The target is ribosome-binding factor A from the Patescibacteria group: MNYRPLRVANLIRDELSQLILRGMEFSGALVTVTEVVVDKKLEGAAVKVSILPSGKALDALRALKNNEKRLQRELGRKLNIRPMPKIHFELDRGPEKAAGVEKLLLGG

The starting binder is a helical miniprotein of 88 residues: SKESEQYTKEAKEIVKKKGFSSKLKHMVKALLFYVKGPEEEKKQLIKQFKQAVKYASYDELKKLRDLSKEYGAKDFVKVVEEEMKKKQ

Co-folded model of the target and the binder:
């Protein structure tokens, strides 16, 4: 069966996780890739990251986004897959993303 | 915030003092966040730690296990030992 988007997502997740661990420093934050979703046309890859503490989430996400082109290039060199989806970082949906929304959800 | 900046600095010193690879710095930082940080973040820290240890070599995992034991972080020890089994 043709499950290329899932296989490519796994390859991106594993390699990108290593590139981030080796090549980026997040003083005061712990940044982990939790999920990669590749579209069916292999044009884009949504890279979900978990960032702790939540007060550092926006700064760390900005650093990741500022490095998307460099990480894309390094990823493409390492994986040598065609086409290579364009990566886009976003926060994993959870309490660390939005302090205001987190407060609203406390009531449950 | 400023405490998490301190944990990063401490992780660098531990890695340097113990002769660990720079790759282990992330995992040592996670250990420090777990031991010294707020309780409400501990469940997510374990989840992040589980993802990170997949990229450590067997020898790096042995060092991380021993360090986690020194800090009394039983949940971290379990995670590391489980990953070590996969890599044998």
């Amino acid at each position: 069966m043709n499950y290329r988007p899932l296989r490519v997502a796994n390859l991106i997740r594993d390699e990108l996780s290593q590139l981030i661990l080796r090549g980026m420093e997040f003083s005061g934050a712990l940044v982990t890739v939790t999920e990669v979703v590749v579209d069916k046309k292999l044009e884009g890859a949504a890279v979900k990251v978990s960032i702790l503490p939540s007060g550092k989430a926006l700064d760390a996400l900005r650093a990741l986004k500022n490095n998307e082109k460099r990480l894309q290039r390094e990823l493409g060199r390492k994986l040598n897959i065609r086409p290579m989806p364009k990566i886009h970082f976003e926060l994993d949906r959870g309490p660390e993303k939005a302090a205001g929304v987190e407060k609203l959800l406390l009531g449950g | 915030s400023k405490e998490s900046e301190q944990y990063t600095k401490e992780a660098k010193e531990i890695v340097k003092k113990k002769g660990f690879s720079s790759k282990l710095k992330h995992m040592v930082k996670a250990l420090l966040f777990y031991v010294k940080g707020p309780e409400e973040e501990k469940k997510q820290l374990i989840k992040q730690f589980k993802q990170a240890v997949k990229y450590a070599s067997y020898d790096e995992l042995k060092k991380l296990r021993d360090l986690s034991k020194e800090y009394g972080a039983k949940d971290f020890v379990k995670v590391v030992e489980e990953e070590m089994k996969k890599k044998q």

The site has three parts. A target helix presents Asp14, Ser17, Gln18, Leu21 and Arg22. A target loop follows, offering Glu25 and exposed backbone through Ala29. The target's strands then supply Leu30, Val31, Thr32, Thr34, Ser50 and Leu52, with Pro53 and Lys56 just beyond.

All structures here are computer models, and every outcome is predicted from them rather than measured. Each design is compared with the working design, the best one so far. Residues belong to the binder unless marked as the target's.

## Design 1: K25H

Lys25, on helix 2, forms a salt bridge with target Glu25. Does K25H gain or lose affinity? It is predicted to lose affinity. The model finds no reliable binding arrangement, but histidine is shorter and mostly neutral, so it probably cannot keep the bridge.

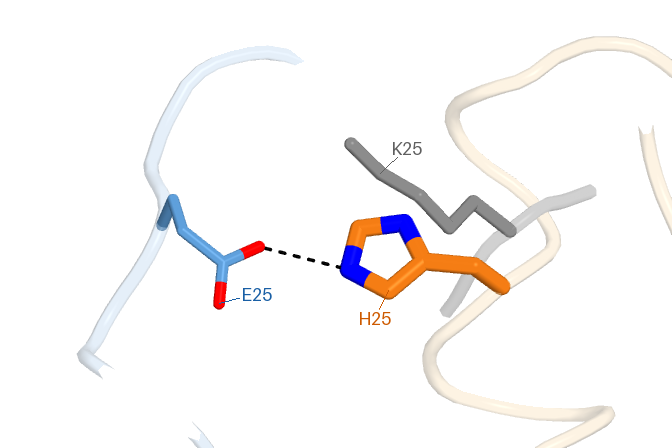
K25H beside target Glu25, with the old side chain gray, the new one orange and the target blue. In every panel, a dashed line is a polar contact in that particular model; the text goes by what most predictions agree on, which may be fewer bonds.

## Design 2: K25S

K25S puts serine in place of the same bridging lysine. Is this a weaker or stronger partner? Weaker, by prediction. Its contacts are uncertain, though a small, uncharged side chain seems a poor match for target Glu25.

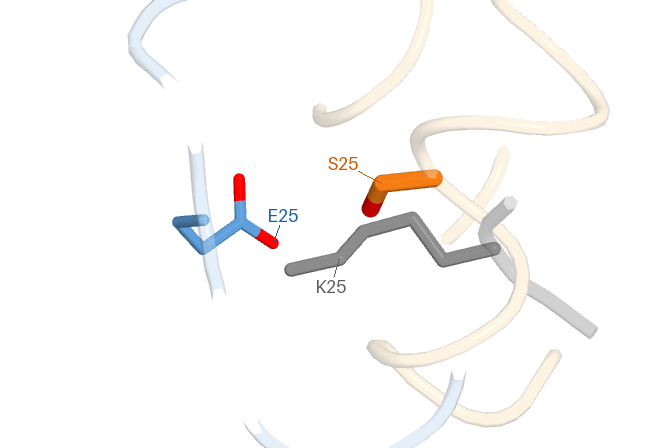
K25S beside target Glu25.

## Design 3: K25T + H26M

Threonine replaces Lys25, and methionine replaces His26, which rests against target Leu21, Leu30 and Val31. Which word fits the modelled binding, stronger or weaker? Weaker. No trustworthy placement emerges. Losing the salt bridge could be enough, so this says little about methionine.

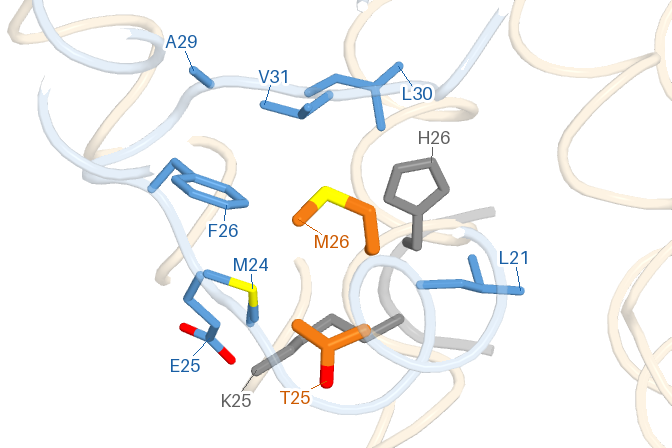
K25T + H26M near target Leu21, Glu25, Leu30 and Val31.

## Design 4: V80L

Val80 sits on helix 5 and makes no consistent contact with the target. Does V80L raise or lower affinity? Computed affinity falls. The binder's placement becomes uncertain, and interface contacts do not explain why.

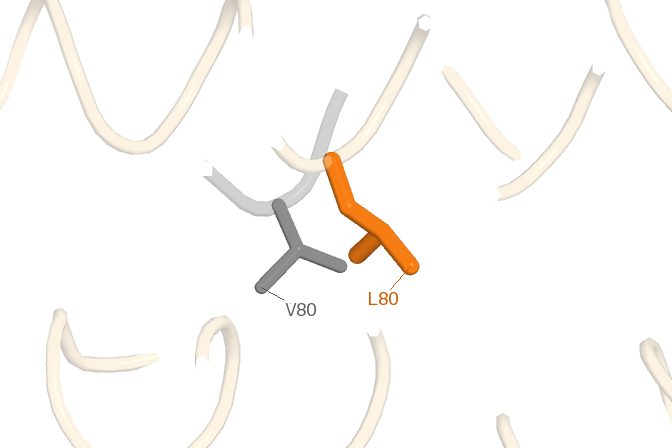
V80L, with no target residue near enough to draw.

## Design 5: E5F

Glu5, on helix 1, forms a salt bridge with target Lys56. Does E5F make a weaker or stronger partner? Weaker, the model suggests. There is no dependable structure to inspect, but removing the negative charge opposite that lysine is a plausible cause.

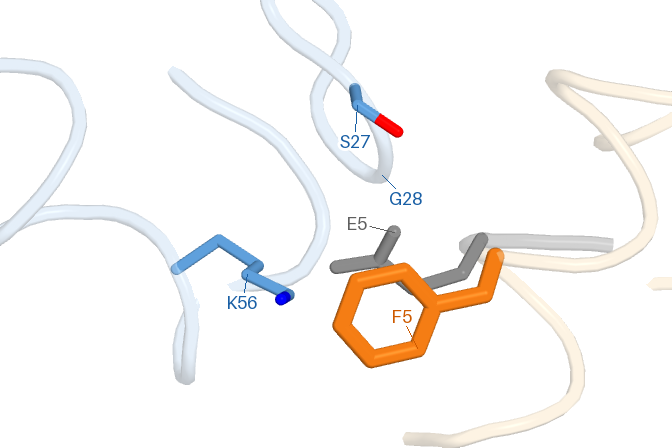
E5F overlaid on the earlier design's pose, near target Ser27, Gly28 and Lys56.

## Design 6: K23R + K25A

Lys23, on helix 2, lies near another positive charge, target Arg22. It becomes arginine, while the bridging Lys25 becomes alanine. Stronger or weaker? Predicted binding is weaker, with no clear docking geometry. The pair presumably keeps a repulsion while giving up an attraction.

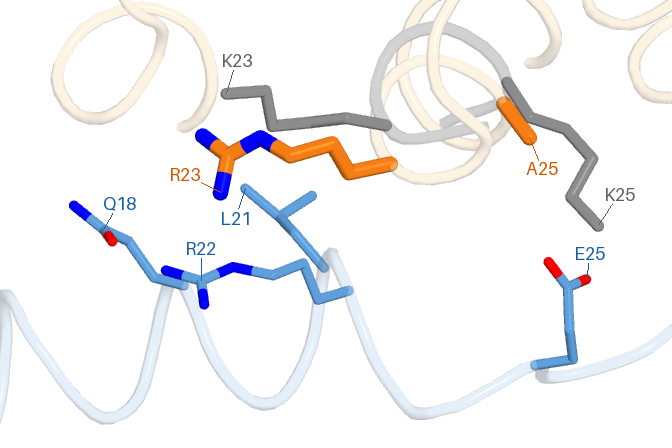
K23R + K25A near target Gln18, Leu21, Arg22 and Glu25.

## Design 7: Q51I

Gln51, on helix 3, leans on target Thr32. Does Q51I gain or lose affinity? It gains a great deal of predicted affinity and becomes the working design.

Ile51 covers both Thr32 and Thr34 of the target. Nearby, Lys29 picks up contact with target Leu30 as Gln48 loses it. Threonines carry methyl groups as well as hydroxyls, so this strand probably suits a branched, nonpolar side chain better than a flexible amide.

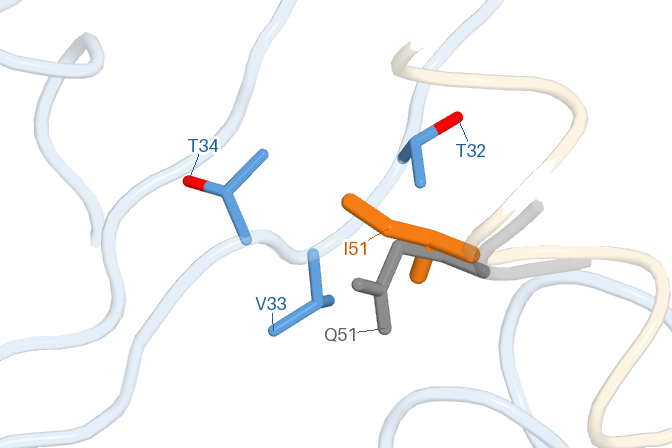
Q51I against target Thr32, Val33 and Thr34.

## Design 8: E41P + I51Q

Glu41, on helix 3, touches target Pro53. It becomes proline, and Ile51, lying over the target's threonines, returns to glutamine. Is this partner weaker or stronger? Far weaker, according to the prediction.

Pro41 meets target Leu52, Gln51 falls short of target Thr34, and Phe33 leaves target Leu30. Given design 7, losing isoleucine probably explains much of the drop, while proline's share is unknown.

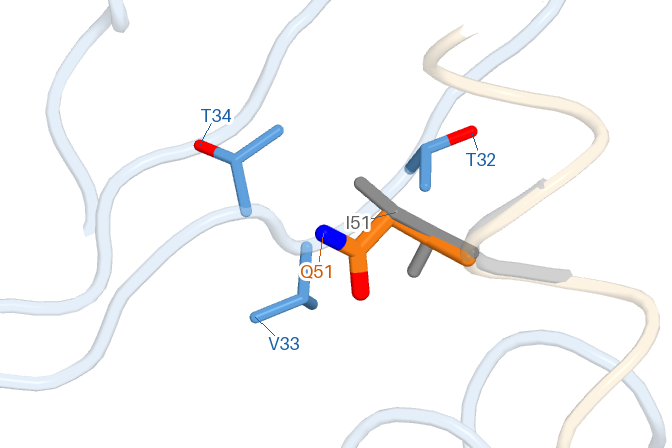
I51Q against target Thr32, Val33 and Thr34.

## Design 9: Y55F

Tyr55, on helix 3, hydrogen-bonds to target Asp14 and lies along target Ser17, Gln18 and Leu21. Y55F removes only its hydroxyl. Is computed binding stronger or weaker? Much weaker.

Phe55 still touches target Asp14 and Ser17, but loses the bond and the other contacts. The hydroxyl likely anchors the whole ring along the target helix.

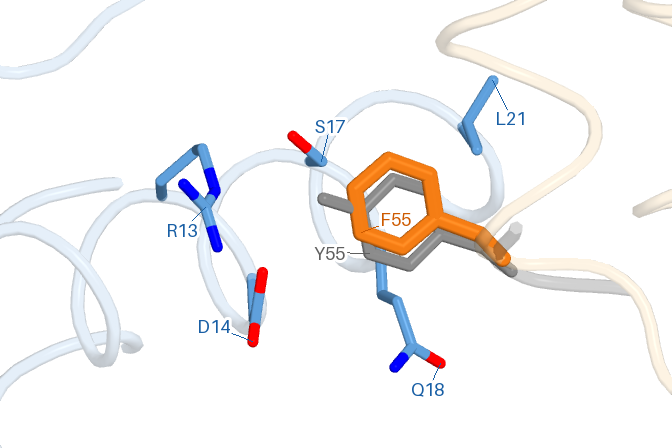
Y55F beside target Asp14, Ser17, Gln18 and Leu21.

## Design 10: K23S + Q48F

Lys23, next to target Arg22, becomes serine. Phenylalanine replaces Gln48, which reaches from helix 3 to hydrogen-bond with target Thr32 and Ser50. Is affinity gained or lost? The model predicts a loss.

Ser23 hydrogen-bonds to target Arg22, and Phe48 settles against target Leu30, Val31 and Thr32. Losing glutamine's hydrogen bonds may outweigh these new contacts, although neither replacement is tested alone.

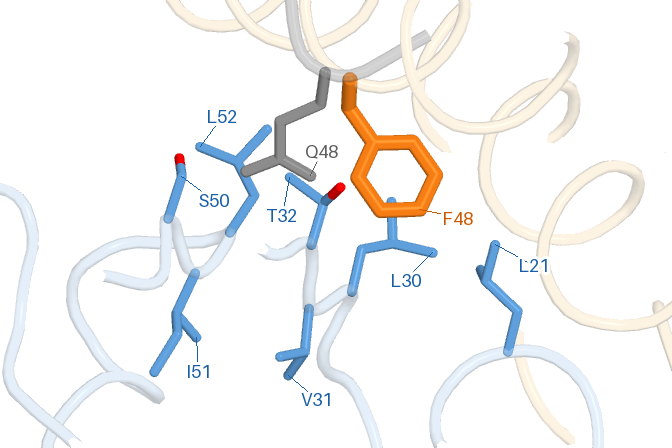
Q48F among target Leu30, Val31, Thr32, Ser50 and Leu52.

## Design 11: K29V

Lys29, on helix 2, hydrogen-bonds to the backbone of target Phe26 and Ala29 and touches target Leu30. Is K29V a weaker or stronger partner? Weaker, as modelled.

Val29 keeps only the contact with target Leu30. The likely cost is giving up the bonds to the loop with nothing gained in return.

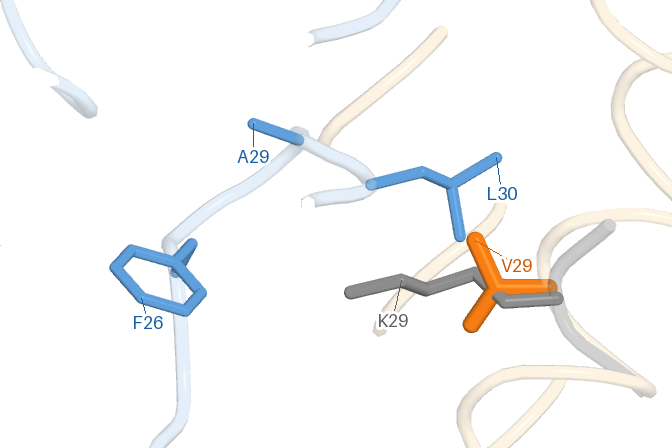
K29V near target Phe26, Ala29 and Leu30.

## Design 12: E5Q + Y55H

Glutamine replaces Glu5, the partner of target Lys56, and histidine replaces Tyr55 along the target helix. Does binding come out stronger or weaker? Far weaker, in the prediction.

Gln5 loses the salt bridge and only grazes target Ser27 and Gly28. His55 still bonds to target Asp14 but leaves the rest of that helix uncovered. Either loss could matter, and the bond alone does not appear to rescue this pair.

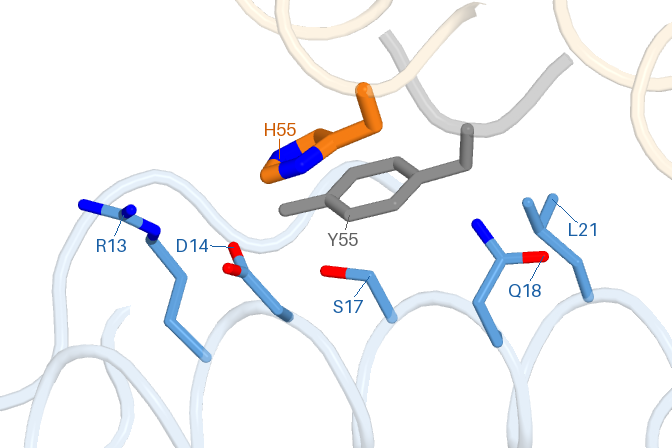
Y55H beside target Asp14, Ser17, Gln18 and Leu21.

## Design 13: F33L

Phe33, on helix 2, sits against target Leu30. Does F33L gain or lose affinity? It is expected to lose affinity.

Leu33 merely brushes target Leu30 and Leu52, although Glu41 gains a hydrogen bond to the backbone of target Ser54. Leucine seems too small to fill the space the ring occupies.

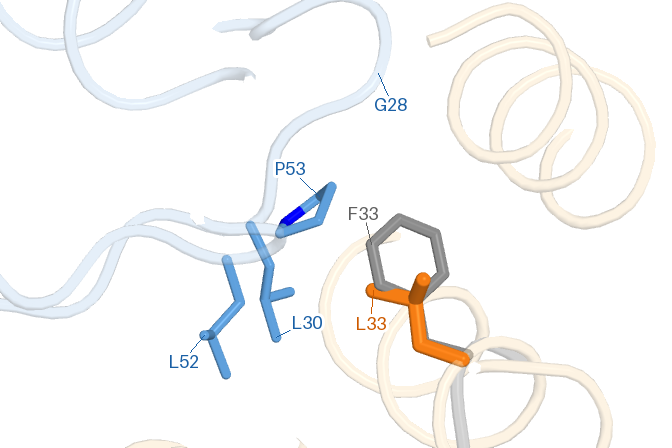
F33L near target Gly28, Leu30, Leu52 and Pro53.

## Design 14: S22N

Ser22, on helix 2, hardly reaches target Leu21 and Arg22. Does S22N make a weaker or stronger partner? Apparently neither, as predicted binding is about the same. Asn22 is just as peripheral, which probably explains the tie. The working design keeps serine.

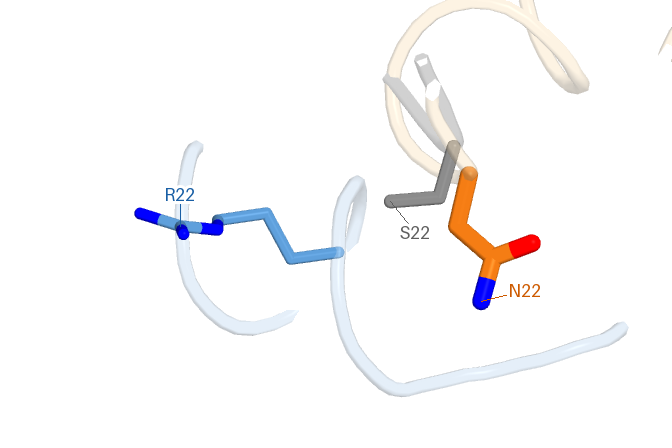
S22N near target Arg22.

## Design 15: L45V

Leu45, on helix 3, contacts target Leu52, and L45V shortens it. Which word fits the predicted binding, stronger or weaker? Stronger, so L45V joins Q51I in the working design.

Val45 touches both Leu30 and Leu52 of the target. His26 gains a hydrogen bond to the backbone of target Val31, Phe33 reaches target Ala29, and Gln44 meets target Pro95. The smaller side chain may let the two surfaces sit closer together.

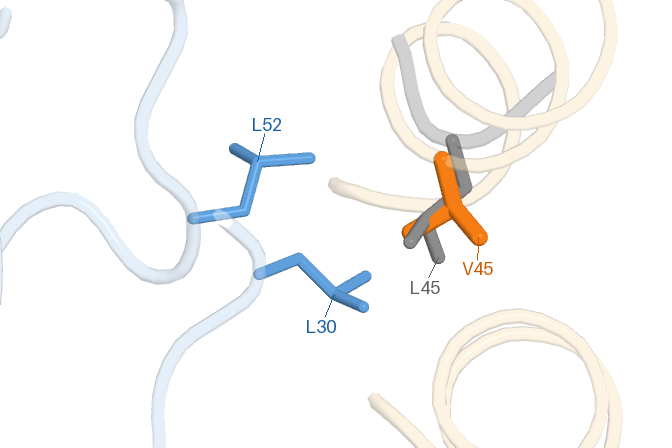
L45V against target Leu30 and Leu52.

## Design 16: K23N + H26K

Lys23, touching target Leu21 and Arg22, becomes asparagine. Lysine replaces His26, which now contacts target Leu21 and Leu30 and hydrogen-bonds to target Val31 and Thr32. Does affinity rise or fall? Predicted affinity falls sharply.

Asn23 makes little contact, and Lys26 bonds to the backbone of target Leu21 and Met24. The binder shifts, and Ser4 and Glu5 lose target Gly28. A charge may be awkward beside the target's leucines, but the two replacements cannot be separated.

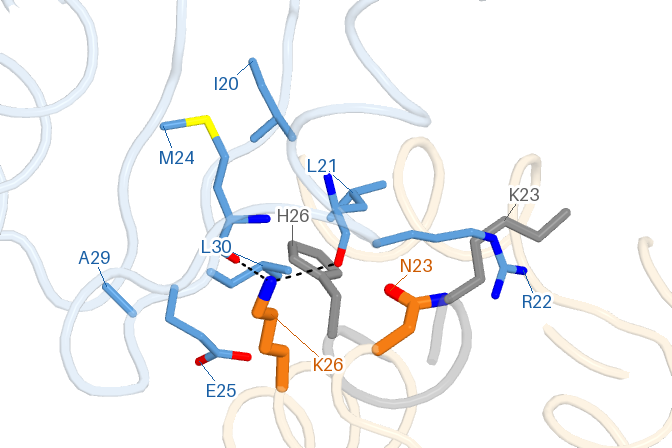
K23N + H26K near target Leu21, Arg22, Met24 and Leu30.

## Design 17: S22K + K25R

The peripheral Ser22 becomes lysine, and Lys25, paired with target Glu25, becomes arginine. Is this a weaker or stronger partner? Stronger, the model indicates, and both replacements enter the working design.

Arg25 keeps the salt bridge and adds a hydrogen bond to the backbone of target Arg22, while Thr8 and Lys12 gain contact with target Glu25. Lys22 stays at the fringe. Arginine's broad, charged tip can serve two partners at once, a plausible explanation, though the gain belongs to the pair.

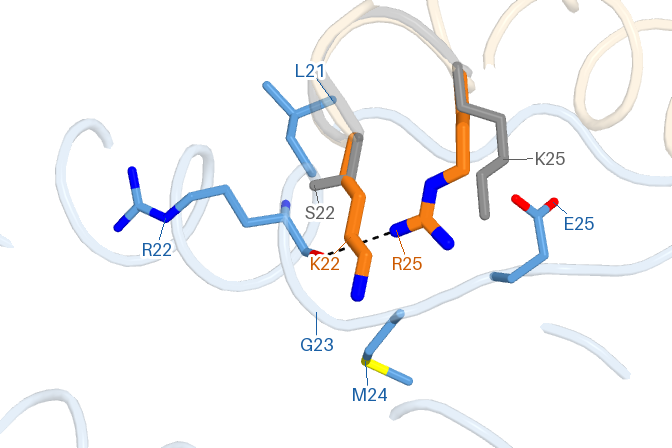
S22K + K25R beside target Leu21 through Glu25.

## Design 18: H26I

His26 lies against target Leu21 and Leu30 and bonds to the target strand. H26I makes it branched and nonpolar. Is modelled binding stronger or weaker? Much weaker.

Ile26 retains only target Leu21, and Arg25 loses its bond to the target backbone. New hydrogen bonds from Gln44 and Gln48 do not appear to compensate. Isoleucine probably has the wrong shape to make up for histidine's bonds through packing.

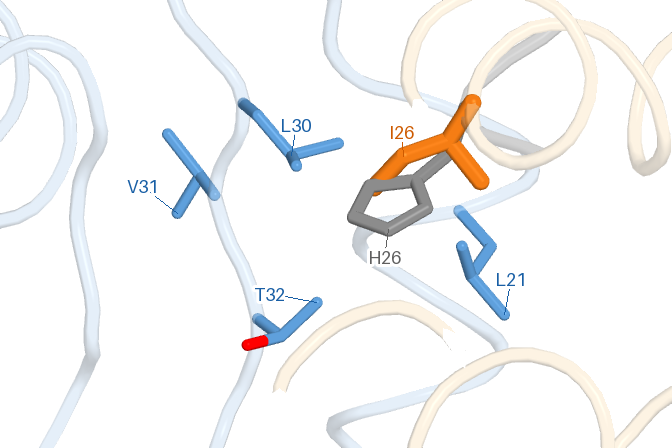
H26I near target Leu21, Leu30, Val31 and Thr32.

## Design 19: H26M + K29L

Methionine replaces the same His26. Leucine replaces Lys29, which bonds to the target loop's backbone and now also pairs with target Glu25. Is affinity gained or lost? Neither: predicted affinity is roughly conserved, and the working design stays.

Met26 nestles against target Leu21, Phe26 and Leu30, while Leu29 only skims target Ala29 and Leu30. Lys12 forms a salt bridge with target Glu25. Flexible methionine's packing and this new bridge may offset the lost polar contacts.

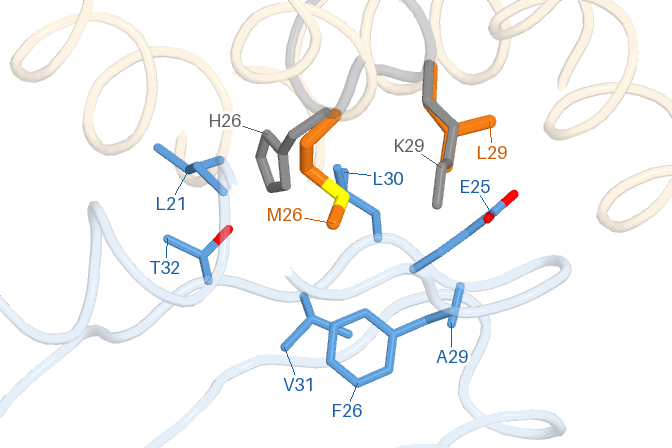
H26M + K29L near target Leu21, Glu25, Phe26, Ala29 and Leu30.

## What this target wants

The best design carries S22K + K25R + L45V + Q51I, has a confidently modelled interface, and is predicted to bind far better than the start: SKESEQYTKEAKEIVKKKGFSKKLRHMVKALLFYVKGPEEEKKQVIKQFKIAVKYASYDELKKLRDLSKEYGAKDFVKVVEEEMKKKQ

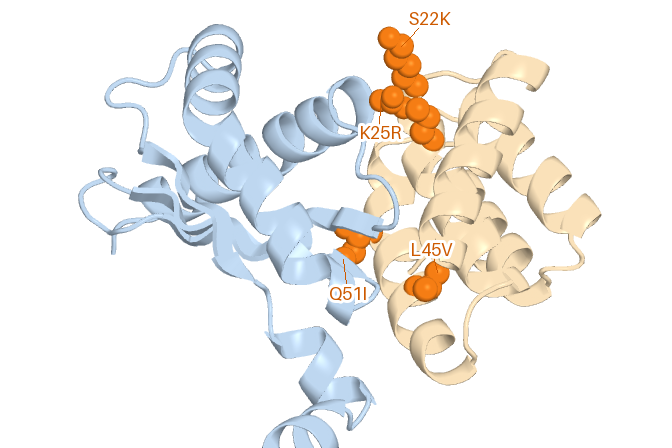
The final complex, with the target pale blue, the binder pale orange and the side chains that differ from the start as orange spheres.

Over the target's strands, the predictions favor nonpolar side chains of well-matched size: isoleucine at binder position 51, compact valine at 45 and an aromatic ring at 33. Among them, Gln48 supplies hydrogen bonds that appear worth keeping. Along the target helix, they strongly favor Tyr55, with both its ring and its hydroxyl.

Around the target loop, they favor a long, positive side chain at binder position 25 facing target Glu25, with Glu5 nearby to meet target Lys56. His26 and Lys29 hydrogen-bond to the target backbone, although methionine and leucine together do about as well.

The predictions argue against short, neutral residues at binder position 25, isoleucine at 26, valine at 29 and a smaller side chain at 55. In general, they disfavor giving up a hydrogen bond or salt bridge unless other contacts make up for it.